Scientist: The target is an EthD domain-containing protein from a Gammaproteobacteria bacterium.

Target sequence: MAKYLFLAFTNPRSAAQEDEFNQWYTQNHVVDVLNVPGFVSARRFRLAPAQFPLADQAHTLRYLALYEMETDDPAATLREVVARVGTADMQYINAFDMDTLQASLFEEIMPLVQAREVQRPPRT

Starting minibinder: SAEEERKQLNAAVELVLRVGSPSARAKLRAAIEKGDDAIILYLNKLLSDKKARKRIKDKLSEEEQEILFPARLLIVRKASAILSQ

Backbone model:
């Protein structure tokens, strides 16, 4: 099976709904996505205050859901997600801003490498 | 349910016929004559376009935008099913 990252960059619909958005996302939505065959793990992140200065671009999406996905047919796996959207198997709340959602699927081209596995001697 | 889905689709159609551009309204009317699959595919195309979606939503009340949200989820789901056939 090939390995992928499915990245969902999101915002709450409003500042007043942000707590509701985060509670729903972590407690309900992540579980609903992981119930789709092919999804194997999930983590959520918030845009940090510190950012890389050489990438001079606007940071308009404040939340990231990172899913690991393992499948022989990524298009079919994603179609199953879409088939569940808005049903009892994947209910959405109004606190979710669908208008700014950006999602991308990335194919693994290098296996996980730990820093300790590739340490180099200090250069002089 | 099928009844809830019909209401959601009808609500989206009604909103777009009221506030859509003349071109969007004409295309939606043509889709209505062809049937539900054509309606779903057209509304998916229209509401997936960021500029067209913003122009429509800017003319809607907050209550109407809340009505459009579940309809849009339905439209995306049904369009995906049609295109997968």
């Amino acid at each position: 099976m090939a390995k992928y990252l499915f990245l969902a960059f999101t915002n709450p619909r409003s500042a007043a709904q942000e707590d509701e958005f985060n509670q729903w996302y972590t407690q309900n939505h992540v579980v609903d996505v992981l119930n789709v065959p092919g999804f194997v793990s999930a983590r959520r992140f918030r845009l940090a205050p510190a950012q890389f200065p050489l990438a001079d671009q606007a940071h308009t999406l404040r939340y990231l859901a990172l899913y690991e996905m393992e499948t022989d047919d990524p298009a079919a796996t994603l179609r199953e997600v879409v088939a569940r959207v808005g049903t009892a198997d994947m209910q959405y709340i109004n606190a979710f801003d669908m208008d700014t959602l950006q999602a991308s699927l990335f194919e693994e081209i290098m296996p996980l490498v730990q820093a300790r596995e590739v340490q180099r001697p200090p250069r002089t | 349910s099928a009844e809830e889905e019909r209401k959601q689709l009808n609500a989206a159609v009604e909103l777009v016929l009221r506030v859509g551009s003349p071109s969007a309204r004409a295309k939606l009317r043509a889709a209505i004559e062809k049937g539900d699959d054509a309606i779903i595919l057209y509304l998916n195309k229209l509401l997936s376009d960021k500029k067209a979606r913003k122009r429509i939503k800017d003319k809607l009340s907050e209550e109407e935008q809340e009505i459009l949200f579940p309809a849009r989820l339905l439209i995306v789901r049904k369009a995906s099913a049609i295109l997968s056939q």

All structures here are models, so every effect on binding is a prediction, not a measurement.

The first trial is R77I. R77, in the binder's fifth helix, rests against target A83 and T87 and hydrogen-bonds to the backbone of target V85. I claim the variant is predicted to bind better. Agree or disagree?

Colleague: Disagree; it is predicted to bind far worse, with no reliable placement on the target. Isoleucine is shorter and has no side-chain hydrogen-bond donor, so it probably loses the hold on that backbone.

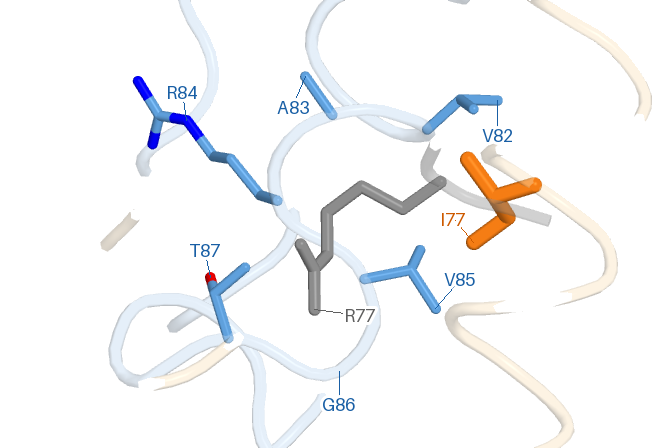
R77I beside target V82 through T87, with the old side chain gray, the new one orange and target residues blue. In every panel, a dashed line is a polar contact in that particular model; the text goes by what most predictions agree on, which may be fewer bonds.

Scientist: Next is R53E, in the fourth helix. R53 lies against target D99, forms a salt bridge with it and hydrogen-bonds to its backbone. Does the modeled binder become less sticky?

Colleague: Yes, much less, and its position becomes uncertain. Reversing the charge likely turns attraction to D99 into repulsion.

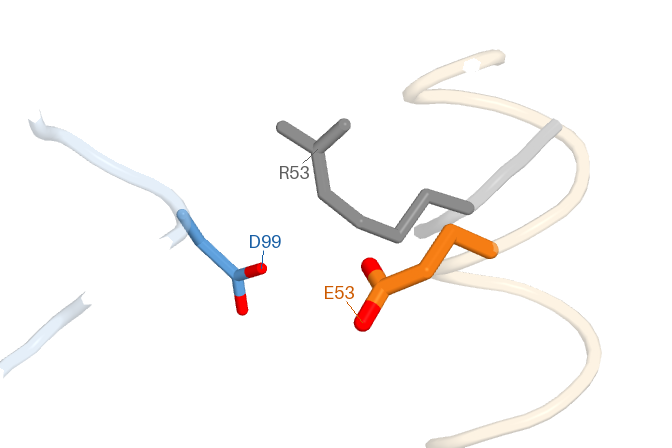
R53E with target D99.

Scientist: R77E replaces the arginine that meets target A83, V85 and T87. True or false: the variant is predicted to bind less tightly than the working design, still our starting sequence.

Colleague: True, by a wide margin, and no convincing complex emerges. Glutamate is polar, but it presumably cannot donate the hydrogen bond that a backbone carbonyl needs.

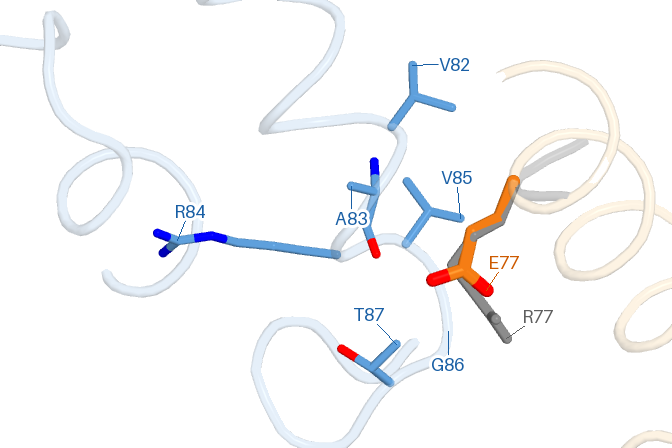
R77E, laid onto the earlier design's pose, with target V82 through T87.

Scientist: Does R53Y, at the arginine paired with target D99, make a better binder in the predictions?

Colleague: No, a far worse one, without a dependable binding mode. Tyrosine can hydrogen-bond but has no positive charge. Together with R53E, this suggests that the salt bridge matters.

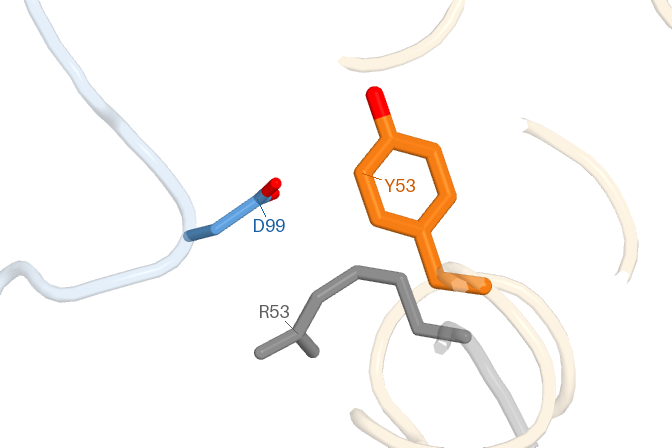
R53Y with target D99.

Scientist: R77N puts an amide where arginine reaches the backbone of target V85. Is predicted binding weaker or stronger?

Colleague: Much weaker, and the binder finds no clear seat. Asparagine is a donor, but it is probably too short to span the gap or cover target A83 and T87.

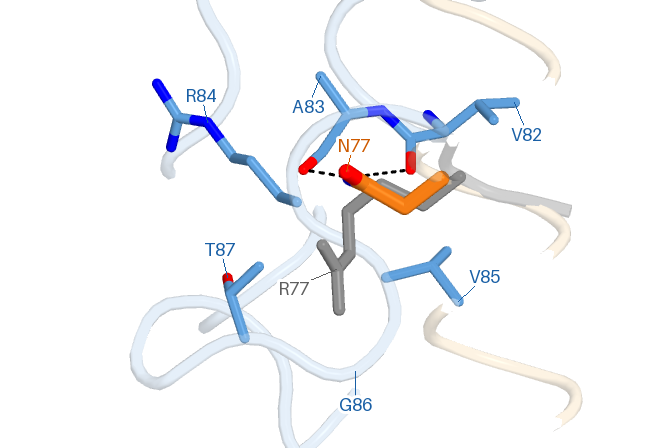
R77N with target V82 through T87.

Scientist: R77Y sets an aromatic ring where arginine touches target A83, V85 and T87. Predicted gain, loss or no change?

Colleague: A large loss, again with no trustworthy arrangement. Tyrosine offers size and a donor, but its rigid ring likely cannot follow the path of arginine's flexible chain.

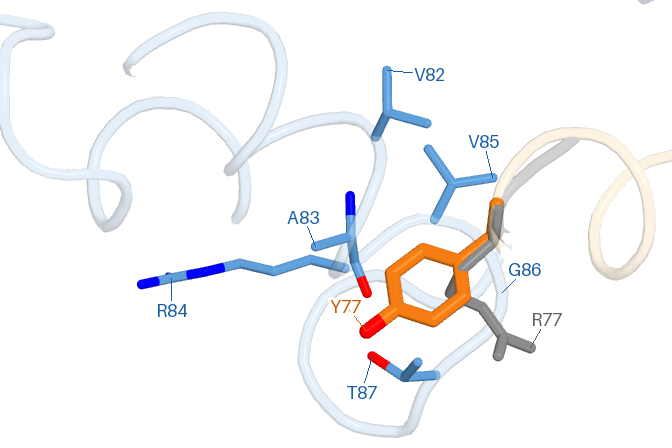
R77Y, laid onto the earlier design's pose, with target V82 through T87.

Scientist: Now R72I, in the fifth helix. R72 leans on target M98 and forms a salt bridge with target D99. Suppose I say the variant should bind better. Do the predictions agree?

Colleague: They agree, and R72I enters the working design. I72 keeps the M98 contact and gives up the salt bridge. Elsewhere, binder E62 gains a salt bridge with target R13, while binder R53 stops nestling against D99 and binder L73 leaves M98. A compact hydrophobic side chain may suit the methionine, and binder R53 and K57 remain to balance the charge of D99.

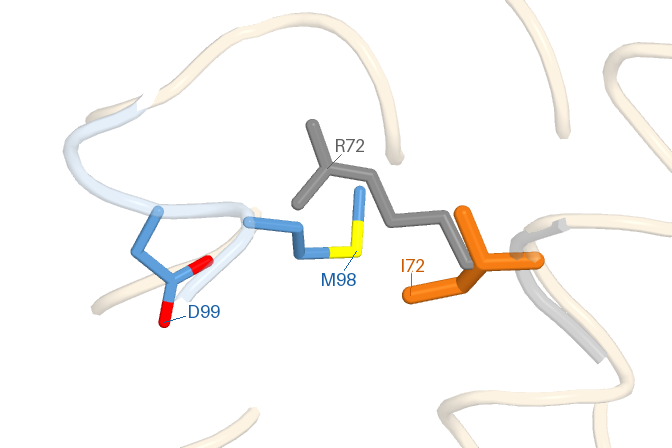
R72I with target M98 and D99.

Scientist: F69N changes a phenylalanine in the same helix that presses against target Y92, N94 and M98. Is the binder expected to become less sticky?

Colleague: No, it is predicted to become stickier, so F69N is carried forward too. Of those three partners, N69 keeps only M98. Binder L73 regains its M98 contact, and binder E66 loses a hydrogen bond to target N94. Removing the ring may let the helix settle more comfortably, though the contacts alone don't explain the gain.

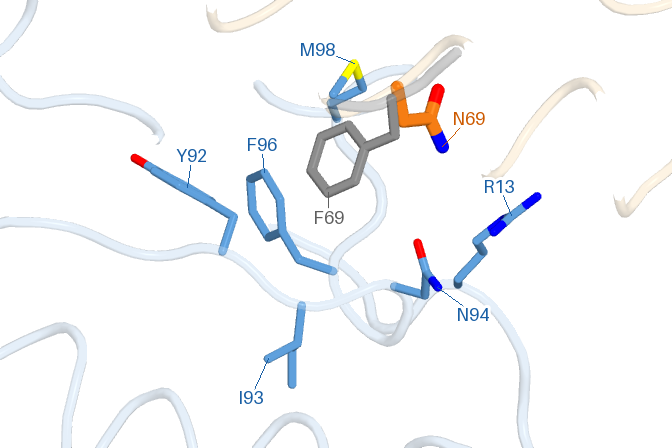
F69N with target R13, Y92, I93, N94, F96 and M98.

Scientist: R77Y comes up on this new background, where R77 still meets target A83, T87 and the V85 backbone. True or false: the variant's modeled binding is looser than the working design's.

Colleague: True, far looser, with no credible docking. The two retained swaps apparently do nothing to relieve the dependence on this arginine.

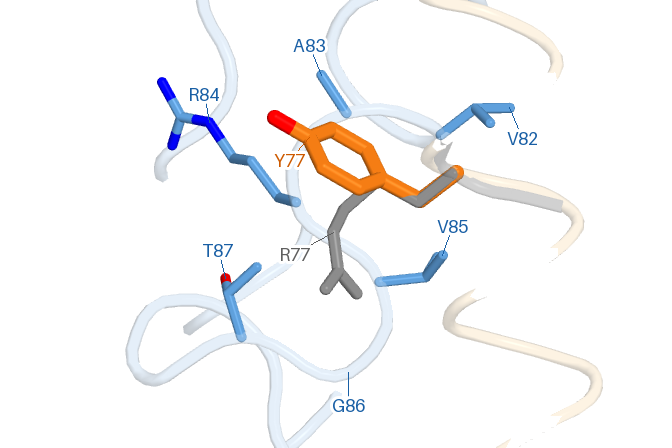
R77Y, laid onto the earlier design's pose, with target V82 through T87.

Scientist: Does I72Q, replacing the isoleucine against target M98, improve predicted binding?

Colleague: No, it makes it far worse. Q72 still touches M98, and two hydrogen bonds even appear, from binder R53 to the target's D99 backbone and from binder E66 to target N94. A polar amide is probably a poor partner for methionine, and extra hydrogen bonds elsewhere don't guarantee a better interface.

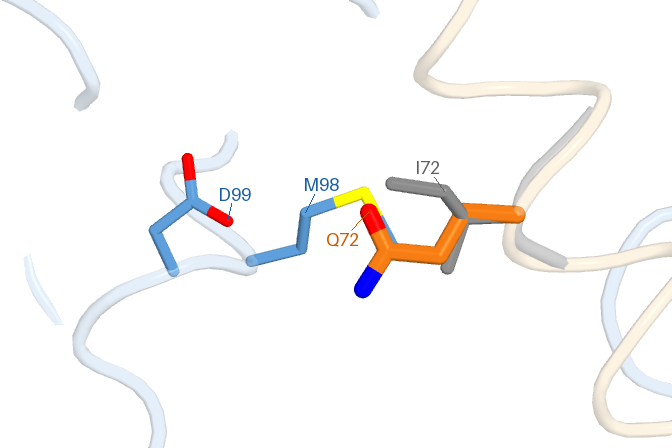
I72Q with target M98 and D99.

Scientist: S80N lies farther along the fifth helix, where serine only grazes target V82. Weaker or stronger, as modeled?

Colleague: Neither; it is about the same, so S80 stays. N80 rests on V82 and hydrogen-bonds to the backbone of target R79, while binder E66 bonds to target N94. The new bond may merely replace one that water would otherwise supply.

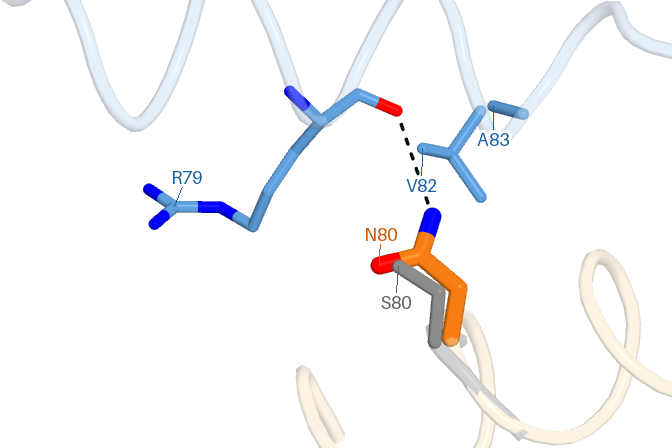
S80N with target R79, V82 and A83.

Scientist: N69V replaces the asparagine that touches target M98. Gain, loss or no change in computed binding?

Colleague: A large loss. V69 holds no lasting contact with the target, and binder L73 loses M98 too. Valine branches close to the backbone and may fit poorly here. Since asparagine beats both valine and phenylalanine, hydrophobicity doesn't seem to be what this position needs.

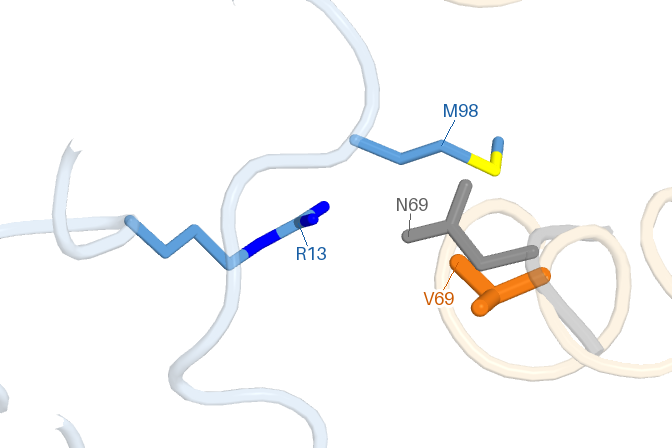
N69V with target R13 and M98.

Scientist: I72M gives target M98 a methionine neighbor in place of isoleucine. My claim is that it beats the working design in the predictions. Agree or disagree?

Colleague: Disagree; it is predicted to bind worse, though the drop is smaller than with glutamine. M72 still lies against M98. Arginine, glutamine and methionine are all longer and more flexible than isoleucine, so a compact shape probably counts alongside hydrophobicity.

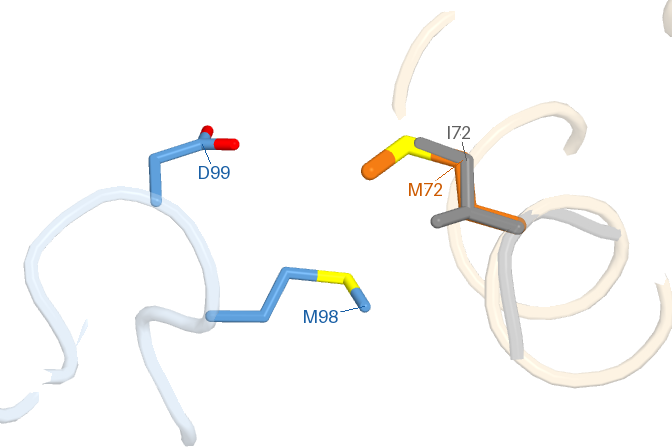
I72M with target M98 and D99.

Scientist: V76M lengthens a fifth-helix side chain that only brushes target V82. Does the binder lose stickiness in the model?

Colleague: No, it is about equally sticky, and V76 stays. M76 reaches target V85, but that contact may only just repay the cost of ordering a flexible side chain.

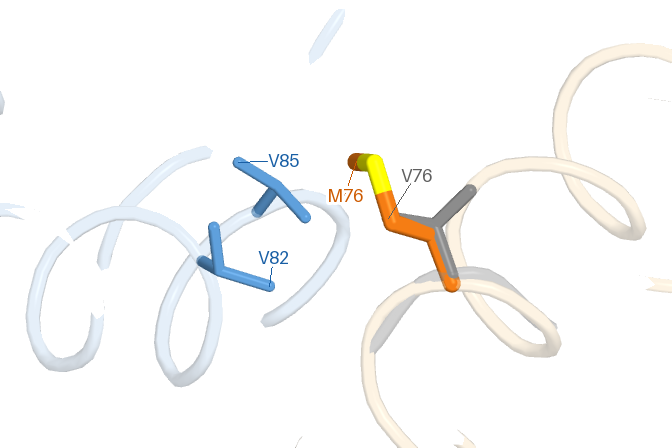
V76M with target V82 and V85.

Scientist: L73A trims the leucine that sits against target G86, Y92 and M98. True or false: predicted binding is less tight than for the working design.

Colleague: True, much less tight, and the model can no longer place the binder with any certainty. Alanine's methyl group likely leaves a hollow where leucine links three target residues.

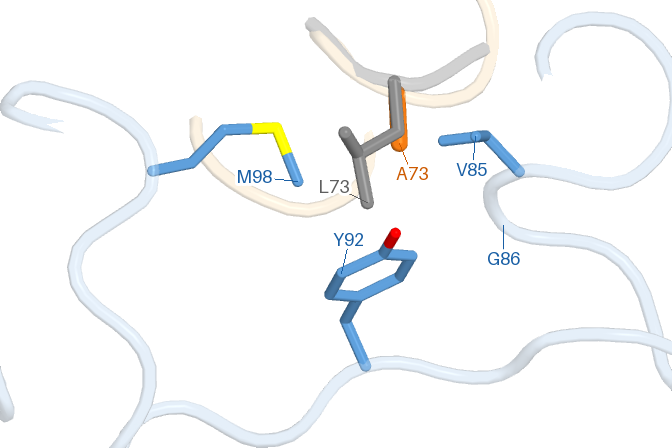
L73A with target V85, G86, Y92 and M98.

Scientist: Next is E66L, earlier in that helix. E66 forms a salt bridge with target R13 and touches target N94. Does the swap make a better binder, as predicted?

Colleague: Yes, it does, and E66L joins the working design. L66 lies against both of those loop residues. Arginine has a hydrocarbon stem as well as a charged tip, and covering it may be worth more than a salt bridge that competes with water.

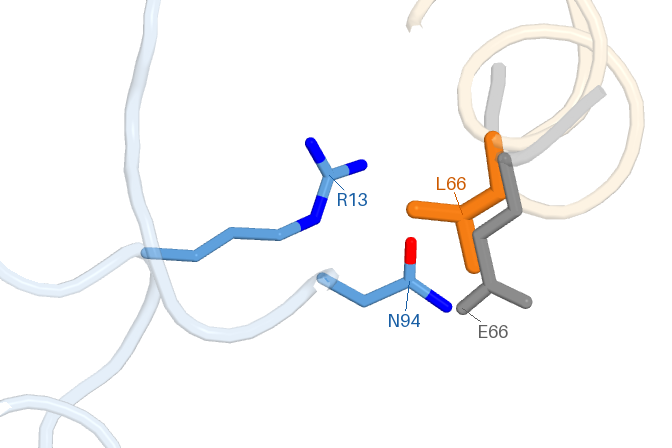
E66L with target R13 and N94.

Scientist: L66A shortens that leucine against target R13 and N94. Is binding expected to be weaker or stronger?

Colleague: Weaker, in the predictions. A66 makes only glancing contact with either residue. That suggests leucine contributes through its bulk, beyond simply removing the glutamate's charge.

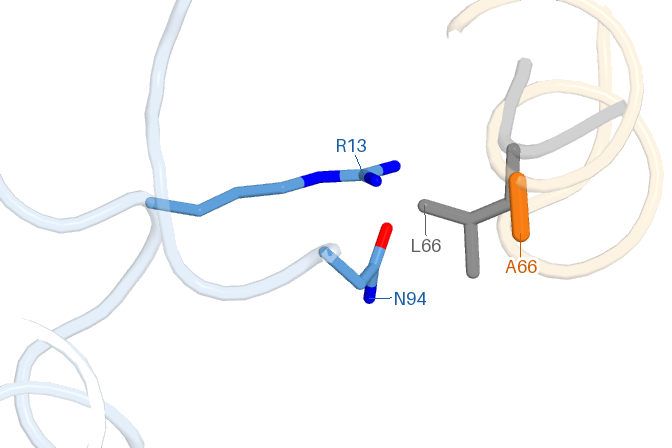
L66A with target R13 and N94.

Scientist: S84N sits near the binder's C-terminus, where serine scarcely reaches target R79. Predicted gain, loss or no change?

Colleague: Essentially no change, so S84 stays. N84 makes fuller contact with R79, but this edge of the interface is probably too exposed for it to matter much.

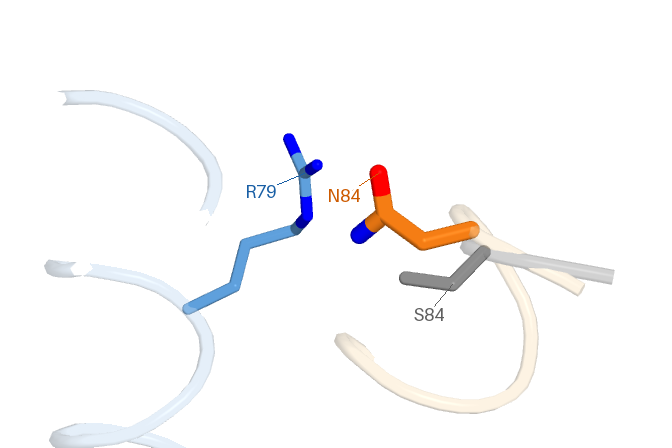
S84N with target R79.

Scientist: Which design comes out best overall?

Colleague: The one carrying R72I, F69N and E66L. It is predicted to bind far better than the start, with a confidently modeled interface.

Final sequence: SAEEERKQLNAAVELVLRVGSPSARAKLRAAIEKGDDAIILYLNKLLSDKKARKRIKDKLSEEEQLILNPAILLIVRKASAILSQ

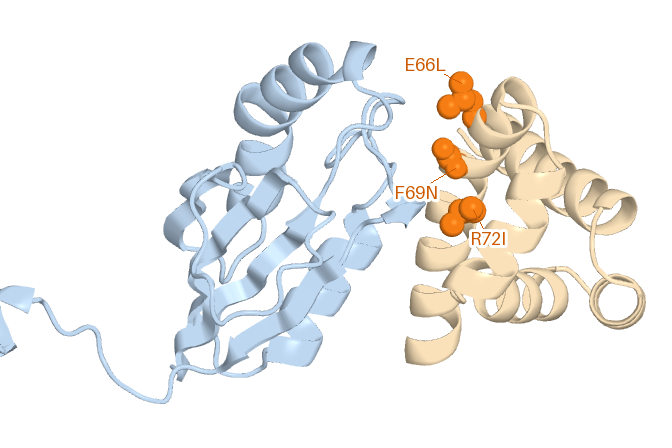
The whole final complex, with the target pale blue, the binder pale orange and the side chains that differ from the start as orange spheres.

Scientist: What does this target want from a binder?

Colleague: The predictions favor two arginine anchors with close packing between them. Binder R77 bonds to the target's V85 backbone and covers A83 and T87, apparently needing both reach and a flexible donor. Binder R53 supplies positive charge to target D99, alongside binder K57. Every replacement tried at either arginine is predicted to be very costly.

Between them, the models prefer leucine at binder position 73, against target G86, Y92 and M98, with compact, hydrophobic isoleucine at 72 and small, polar asparagine at 69, both against M98. At 66 they favor leucine's bulk against target R13 and N94. Binder Q65 also hydrogen-bonds to target R13, and binder K50 to the target's L101 backbone, though no swap tests these or K57.

The predictions argue against shrinking L73 or L66, putting long or polar side chains at 72, and using valine or phenylalanine at 69. The larger side chains tried at 76, 80 and 84 add contacts without a predicted benefit, so a new contact alone is little reason to keep a swap.